Engineer: How does a helical binder hold a site that combines a greasy helix, strands rich in small and branched side chains, and scattered charges? The target is a bacterial DUF3617 domain-containing protein, and the binder is a 74-residue minibinder.

Target: MSMMKIAAKLSVALLVTIPVNSVFAGGHMKGWEATGTQIPISSETVTGKTGSITHMKSTDIWDYSKAPEGMPRVVKATCHNTVVTNSGGSMLGGIGVCESVDPNGDVSLFYGTFGKDGVYSATMAQGTGVYEKYVGLEITGGFIGQLPDGSGIYHMTPK

Starting binder: ELKMSEYGLSDEEKEEFKKEFRKEHEKYKKERVAEYEKNFKEAGMPKEDFELFRDTVVKVLDYMFDKFMKEAFA

The predicted pose of the binder on its target:
Amino acid sequence: MSMMKIAAKLSVALLVTIPVNSVFAGGHMKGWEATGTQIPISSETVTGKTGSITHMKSTDIWDYSKAPEGMPRVVKATCHNTVVTNSGGSMLGGIGVCESVDPNGDVSLFYGTFGKDGVYSATMAQGTGVYEKYVGLEITGGFIGQLPDGSGIYHMTPK
Amino acid sequence: ELKMSEYGLSDEEKEEFKKEFRKEHEKYKKERVAEYEKNFKEAGMPKEDFELFRDTVVKVLDYMFDKFMKEAFA
């Protein structure tokens, strides 16, 4: 039974090890990394003969595993995504834009694209206050898990 | 990738593994939610934003776990 419990613990830990825990692992990870949670507000799919276009508005919560000085550790953003899939359900591409407004009134805006592999690549296109020095920051990443309704958890790292 | 059929388990042993997997999954969820709640409080996030976040994270984690269980015991 102890081997069974060990195997179960390792298997669940492997399955659900989400990078949001870097803050809790004693700060061993450094730099600009985030784990995000996508919380859909609205979604609309328009289906044509050869594929579909899906528009989604979401509230996203960003947990910065190591916040730069002066930044909050948890940031709330509004995101707008538009993705295109073919009739077989494969992604052809998309655009995603997110804006966060901190309690201090500081603003960050990311503009990015989804590739055919579902990988999101984005740039901080605008930033005020604490974010001014990060304008031009490039990030990449993707979903760790996502439900059909669009709810999901993703991880982003600097390029 | 874990395939429990490869280990020659009896039906009873399979059910014991399923029970232990679910127990560890529930423990993991509880621990993560507690830590997220602490972080939201420290960041000054409204309680309703935490609750929406919590419910979404739990839903995604449960989905991932159910998929893992289906594949592991297929």

Analyst: It has to fit the nonpolar surfaces without stranding polar groups. All structures and binding outcomes here are computer predictions, not measurements.

Engineer: Take T56S+Y63H. In the binder's second helix, Thr56 touches target Thr37 and Ile39, while Tyr63 lies against target Leu147 and Pro148.

Analyst: The mutant ranks worse than the start and cannot be placed reliably. Both edits remove nonpolar surface, a plausible cost, though either could be responsible.

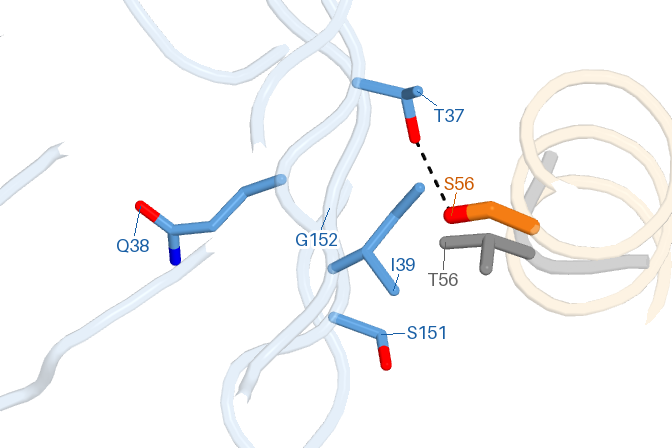
T56S beside target Thr37, Ile39 and Gly152, with the old side chain gray, the new one orange and target residues blue. The close-ups each come from a single predicted structure, whose polar contacts are dashed; the text goes by what most predictions agree on, which may be fewer bonds.

Engineer: What about D49R? Binder Asp49, in the same helix, forms a salt bridge with target Lys76.

Analyst: Predicted affinity falls sharply, and no dependable binding arrangement emerges. Arginine probably turns an attraction into a repulsion.

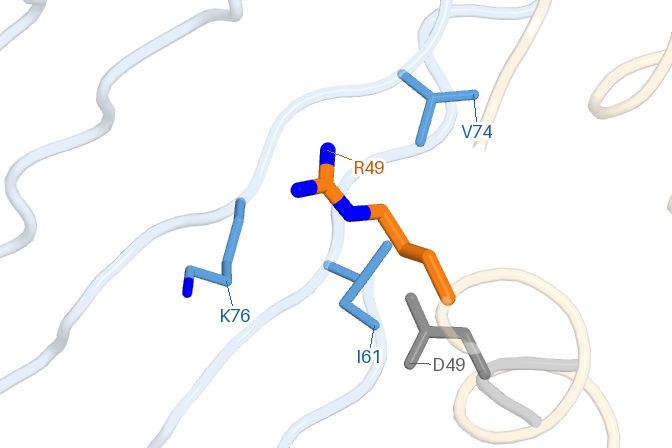
D49R with target Ile61, Val74 and Lys76.

Engineer: In E35L+V60F, first-helix Glu35 has no lasting partner, while second-helix Val60 sits against target Gly145, Leu147, Ser151, Gly152 and Ile153.

Analyst: The ranking is essentially unchanged, so the start remains the incumbent. Leu35 finds no partner either. Phe60 keeps target Gly145, Leu147 and Ile153 but loses Ser151 and Gly152, so the ring seems tolerated without adding anything.

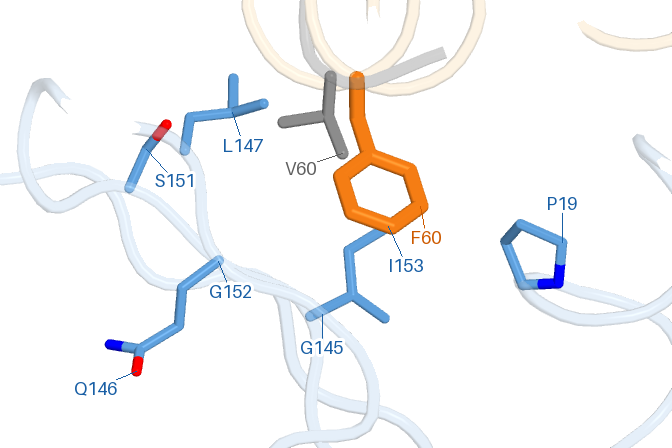
V60F with target Gly145, Leu147, Gly152 and Ile153.

Engineer: And E24D+M64I? First-helix Glu24 touches target Lys9 and Val12, and second-helix Met64 covers target Ile144 and Gly145.

Analyst: Predicted affinity holds about level, and neither edit is kept. Ile64 retains methionine's partners, while Asp24 only grazes target Leu14. The binder settles differently, and new contacts near its N-terminus may offset those lost along the first helix.

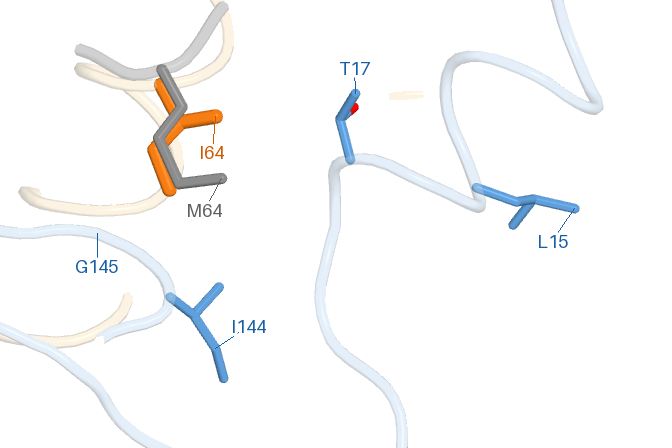
M64I with target Leu15, Ile144 and Gly145.

Engineer: Consider E13Y+L52H. Glu13 in the first helix brushes target Met4, and Leu52 in the second meets target Ile39.

Analyst: This ranks worse, with the binder's placement uncertain. Polar histidine may suit that isoleucine less well than leucine does, but the tyrosine could also contribute.

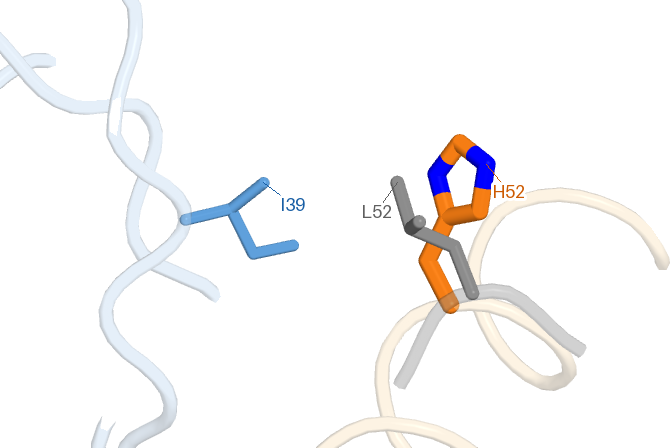
L52H beside target Ile39.

Engineer: How does F53W+V60S fare? Second-helix Phe53 rests on target Thr37 and Ile61, and Val60 on the patch around target Gly152.

Analyst: It ranks far worse and yields no trustworthy complex. Tryptophan may crowd the strands, or serine may leave the patch underfilled.

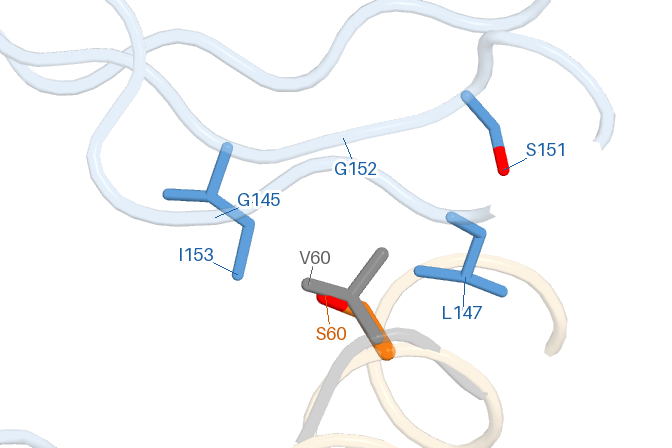
V60S with target Gly145, Leu147, Gly152 and Ile153.

Engineer: What does V60T do alone, at that patch between target Leu147 and Ile153?

Analyst: Predicted affinity rises, making this the incumbent. Thr60 keeps valine's partners except target Ser151, and binder Thr56 now reaches target Gly152. Threonine preserves the branched shape and adds a hydroxyl that might suit nearby backbone, but no new hydrogen bond appears to explain the gain.

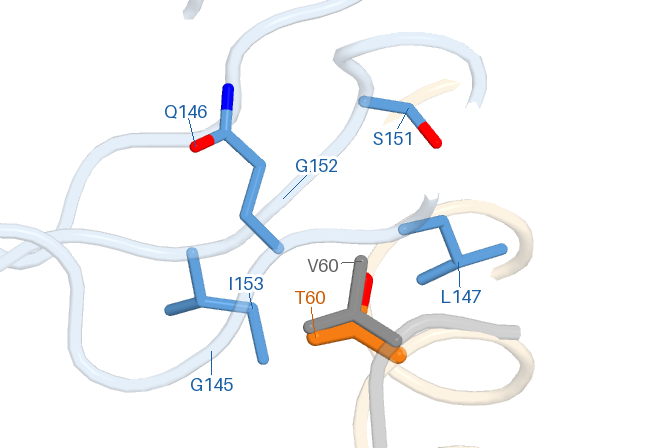
V60T with target Gly145, Leu147, Gly152 and Ile153.

Engineer: L61G changes the neighboring binder residue, which touches target Ile153.

Analyst: Against the incumbent it ranks worse. Gly61 makes no persistent contact, binder Thr60 loses target Gly152, and binder Asn39 loses its hydrogen bond to target Asp63. Glycine probably both removes packing and loosens the helix.

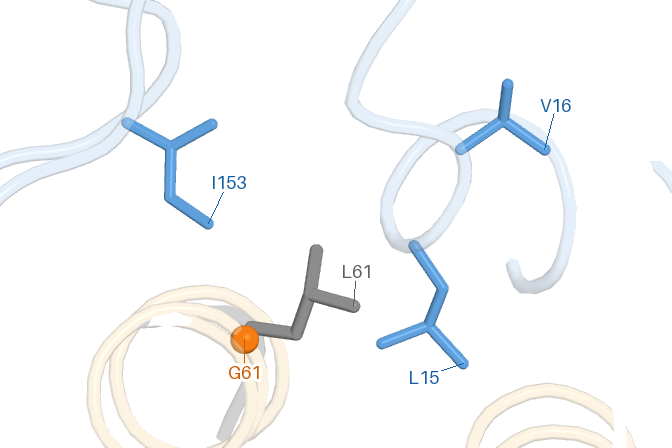
L61G with target Leu15, Val16 and Ile153.

Engineer: Take R32K+K59A. First-helix Arg32 has no regular partner. Second-helix Lys59 touches target Leu147, forms a salt bridge with Asp149 and hydrogen-bonds to Ser151.

Analyst: The pair ranks better, and both edits join the incumbent. Ala59 merely skims Leu147, and Lys32 sits near the similarly charged target Lys66, so neither is an obvious gain. The benefit may lie in other binder residues: Glu35 pairs with that lysine, Tyr36 meets target Thr35, and Asn39 hydrogen-bonds to target Ser65.

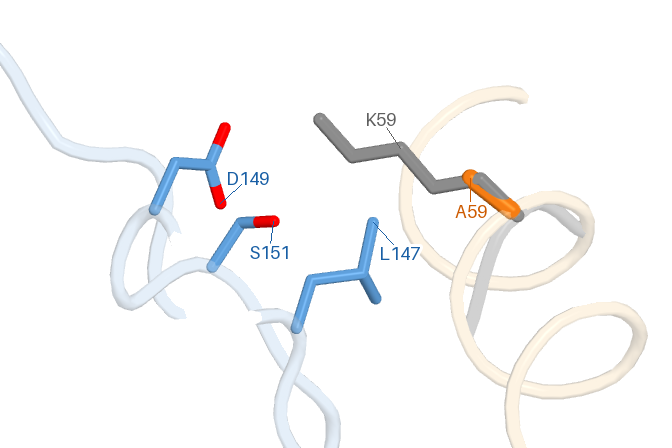
K59A with target Leu147, Asp149 and Ser151.

Engineer: What about E16R+V57I? First-helix Glu16 touches target Met4, and second-helix Val57 touches target Ile153.

Analyst: Predicted affinity falls. Arg16 loses contact, while Ile57 keeps Ile153 and adds target Thr37. The binder's first helix moves to different target partners, which may outweigh the extra packing.

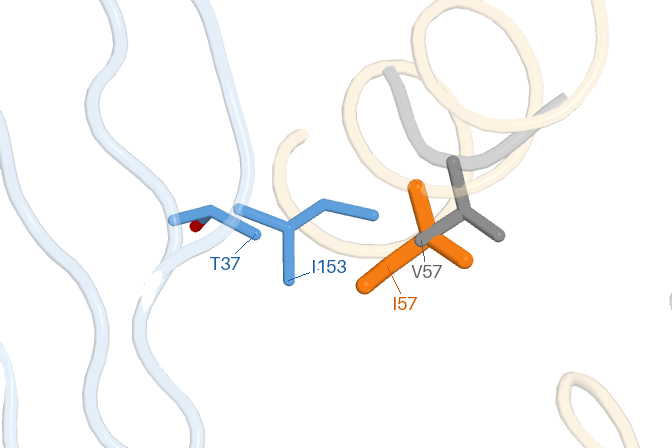
V57I with target Thr37 and Ile153.

Engineer: In N39D+F53M, first-helix Asn39 hydrogen-bonds to target Asp63 and Ser65, and Phe53 covers target Thr37 and Ile61.

Analyst: The mutant ranks much worse. Met53 keeps those partners, but Asp39 loses the hydrogen bonds and faces Asp63, another negative charge. Repulsion is a likely cause, though losing the aromatic ring may matter too.

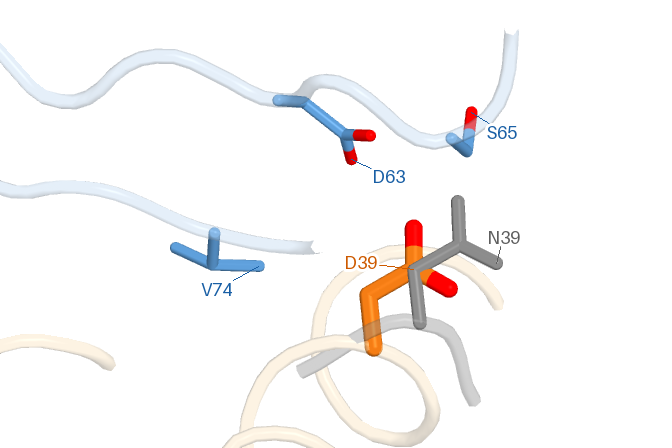
N39D with target Asp63, Ser65 and Val74.

Engineer: And K32W+F68K? Binder Lys32 lies near target Lys66, and Phe68, late in the second helix, touches target Ser11.

Analyst: There is a steep fall in predicted affinity. Trp32 reaches target Val20, Thr35 and Ile153, and Lys68 meets target Leu15, but the binder repositions and several first-helix contacts with target Met4 disappear. The bulky ring may force that move, or the charge may sit poorly beside leucine.

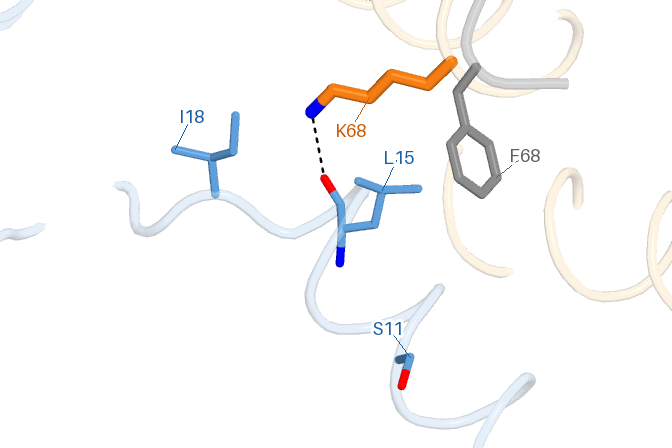
F68K with target Ser11, Leu15 and Ile18.

Engineer: Consider Y28A+M64R. First-helix Tyr28 covers target Val12 and Val16, while Met64 touches target Leu15, Ile144 and Gly145.

Analyst: It ranks worse than the incumbent. Ala28 keeps only Val16, and Arg64 trades its packing for a hydrogen bond to the Leu15 backbone. That bond probably cannot repay the nonpolar contact lost across both positions.

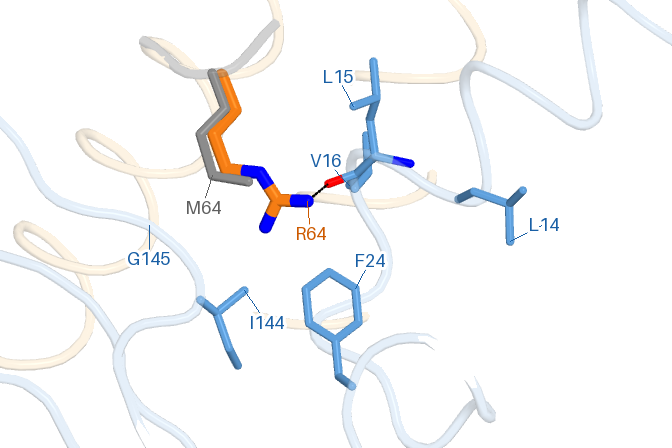
M64R with target Leu15, Val16, Ile144 and Gly145.

Engineer: What happens with T60D? Binder Thr60 nestles against target Gly145, Leu147, Gly152 and Ile153.

Analyst: Predicted affinity falls a long way, and no convincing placement remains. This patch accepts a hydroxyl, but burying a carboxylate without a positive partner is probably too costly.

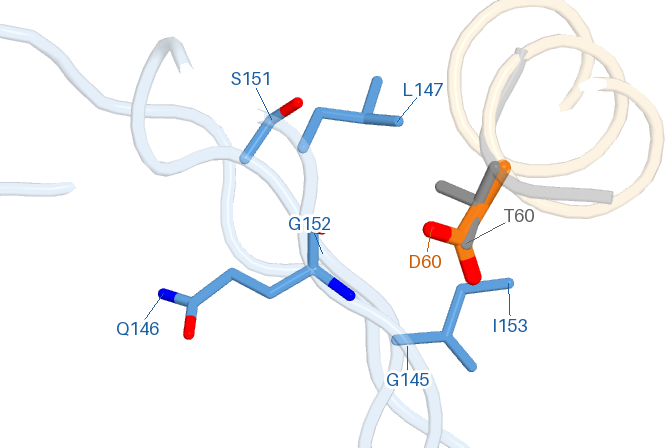
T60D with target Gly145, Leu147, Gly152 and Ile153.

Engineer: In F21L+M45A, first-helix Phe21 touches target Ala7, Ala8 and Ser11, and Met45, in the loop between the binder's helices, touches target Val74.

Analyst: This mutant ranks better and becomes the incumbent. Leu21 keeps Ala8, and Ala45 still reaches Val74. Binder Phe17 gains target Ala8, while binder Asn39 swaps its hydrogen bond with target Ser65 for one to the Arg73 backbone. Smaller side chains may let their neighbors settle closer, though neither edit can be credited alone.

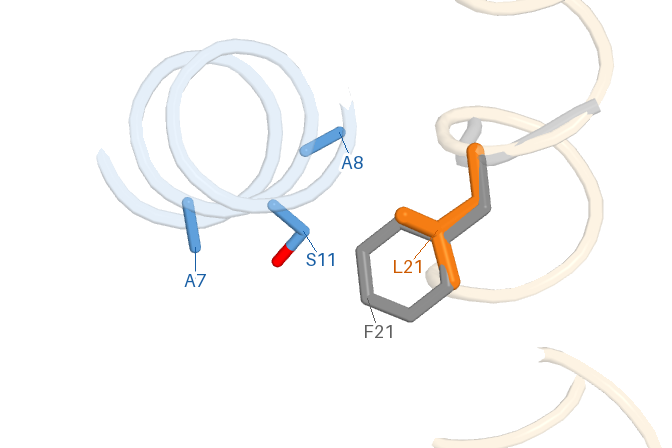
F21L with target Ala7, Ala8 and Ser11.

Engineer: How about E16L+T56Y? Binder Glu16 now lightly contacts target Met1 and Met4, and Thr56 touches target Thr37, Ile39 and Gly152.

Analyst: It ranks far worse. Leu16 has no stable partner, and Tyr56 exchanges Gly152 for target Ser151. The binder moves, and its Phe17 and Glu24 lose contacts with the target helix. Tyrosine may be too bulky here, although its effect is not isolated.

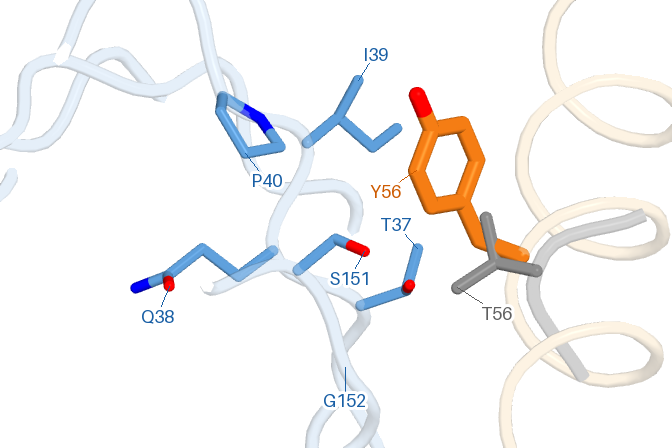
T56Y with target Thr37, Ile39, Ser151 and Gly152.

Engineer: Which design comes out best overall?

Analyst: The one carrying F21L+R32K+M45A+K59A+V60T. It ranks far better than the start, and its interface is predicted with confidence.

Final binder: ELKMSEYGLSDEEKEEFKKELRKEHEKYKKEKVAEYEKNFKEAGAPKEDFELFRDTVVATLDYMFDKFMKEAFA

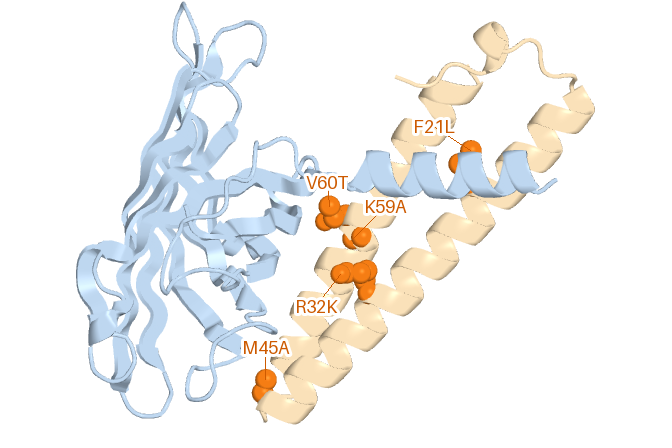
The whole final complex, with the target pale blue, the binder pale orange and side chains that differ from the start as orange spheres.

Engineer: So what does this target want from a binder?

Analyst: The predictions favor nonpolar cover on both its helix and its strands. Binder Phe17, Leu21, Tyr28 and Phe68 line the target helix, while Phe40, Phe53, Val57, Leu61 and Met64 cover the strands, and Tyr63 lies against target Leu147 and Pro148. Position 60 does best with threonine, which is small, branched and uncharged, and a compact threonine also seems to suit position 56.

For polar partners, they favor an acid at binder position 49 opposite target Lys76, and a neutral amide at 39 beside target Asp63. Smaller residues at 21, 45 and 59 fit well, though each appears only in a paired edit, and the salt bridge at 59 seems dispensable.

The clearest things to avoid are arginine at 49, aspartate at 60 and glycine at 61. Paired edits also suggest caution with an acid at 39, positive charges at 64 and 68, and large rings at 32 and 56.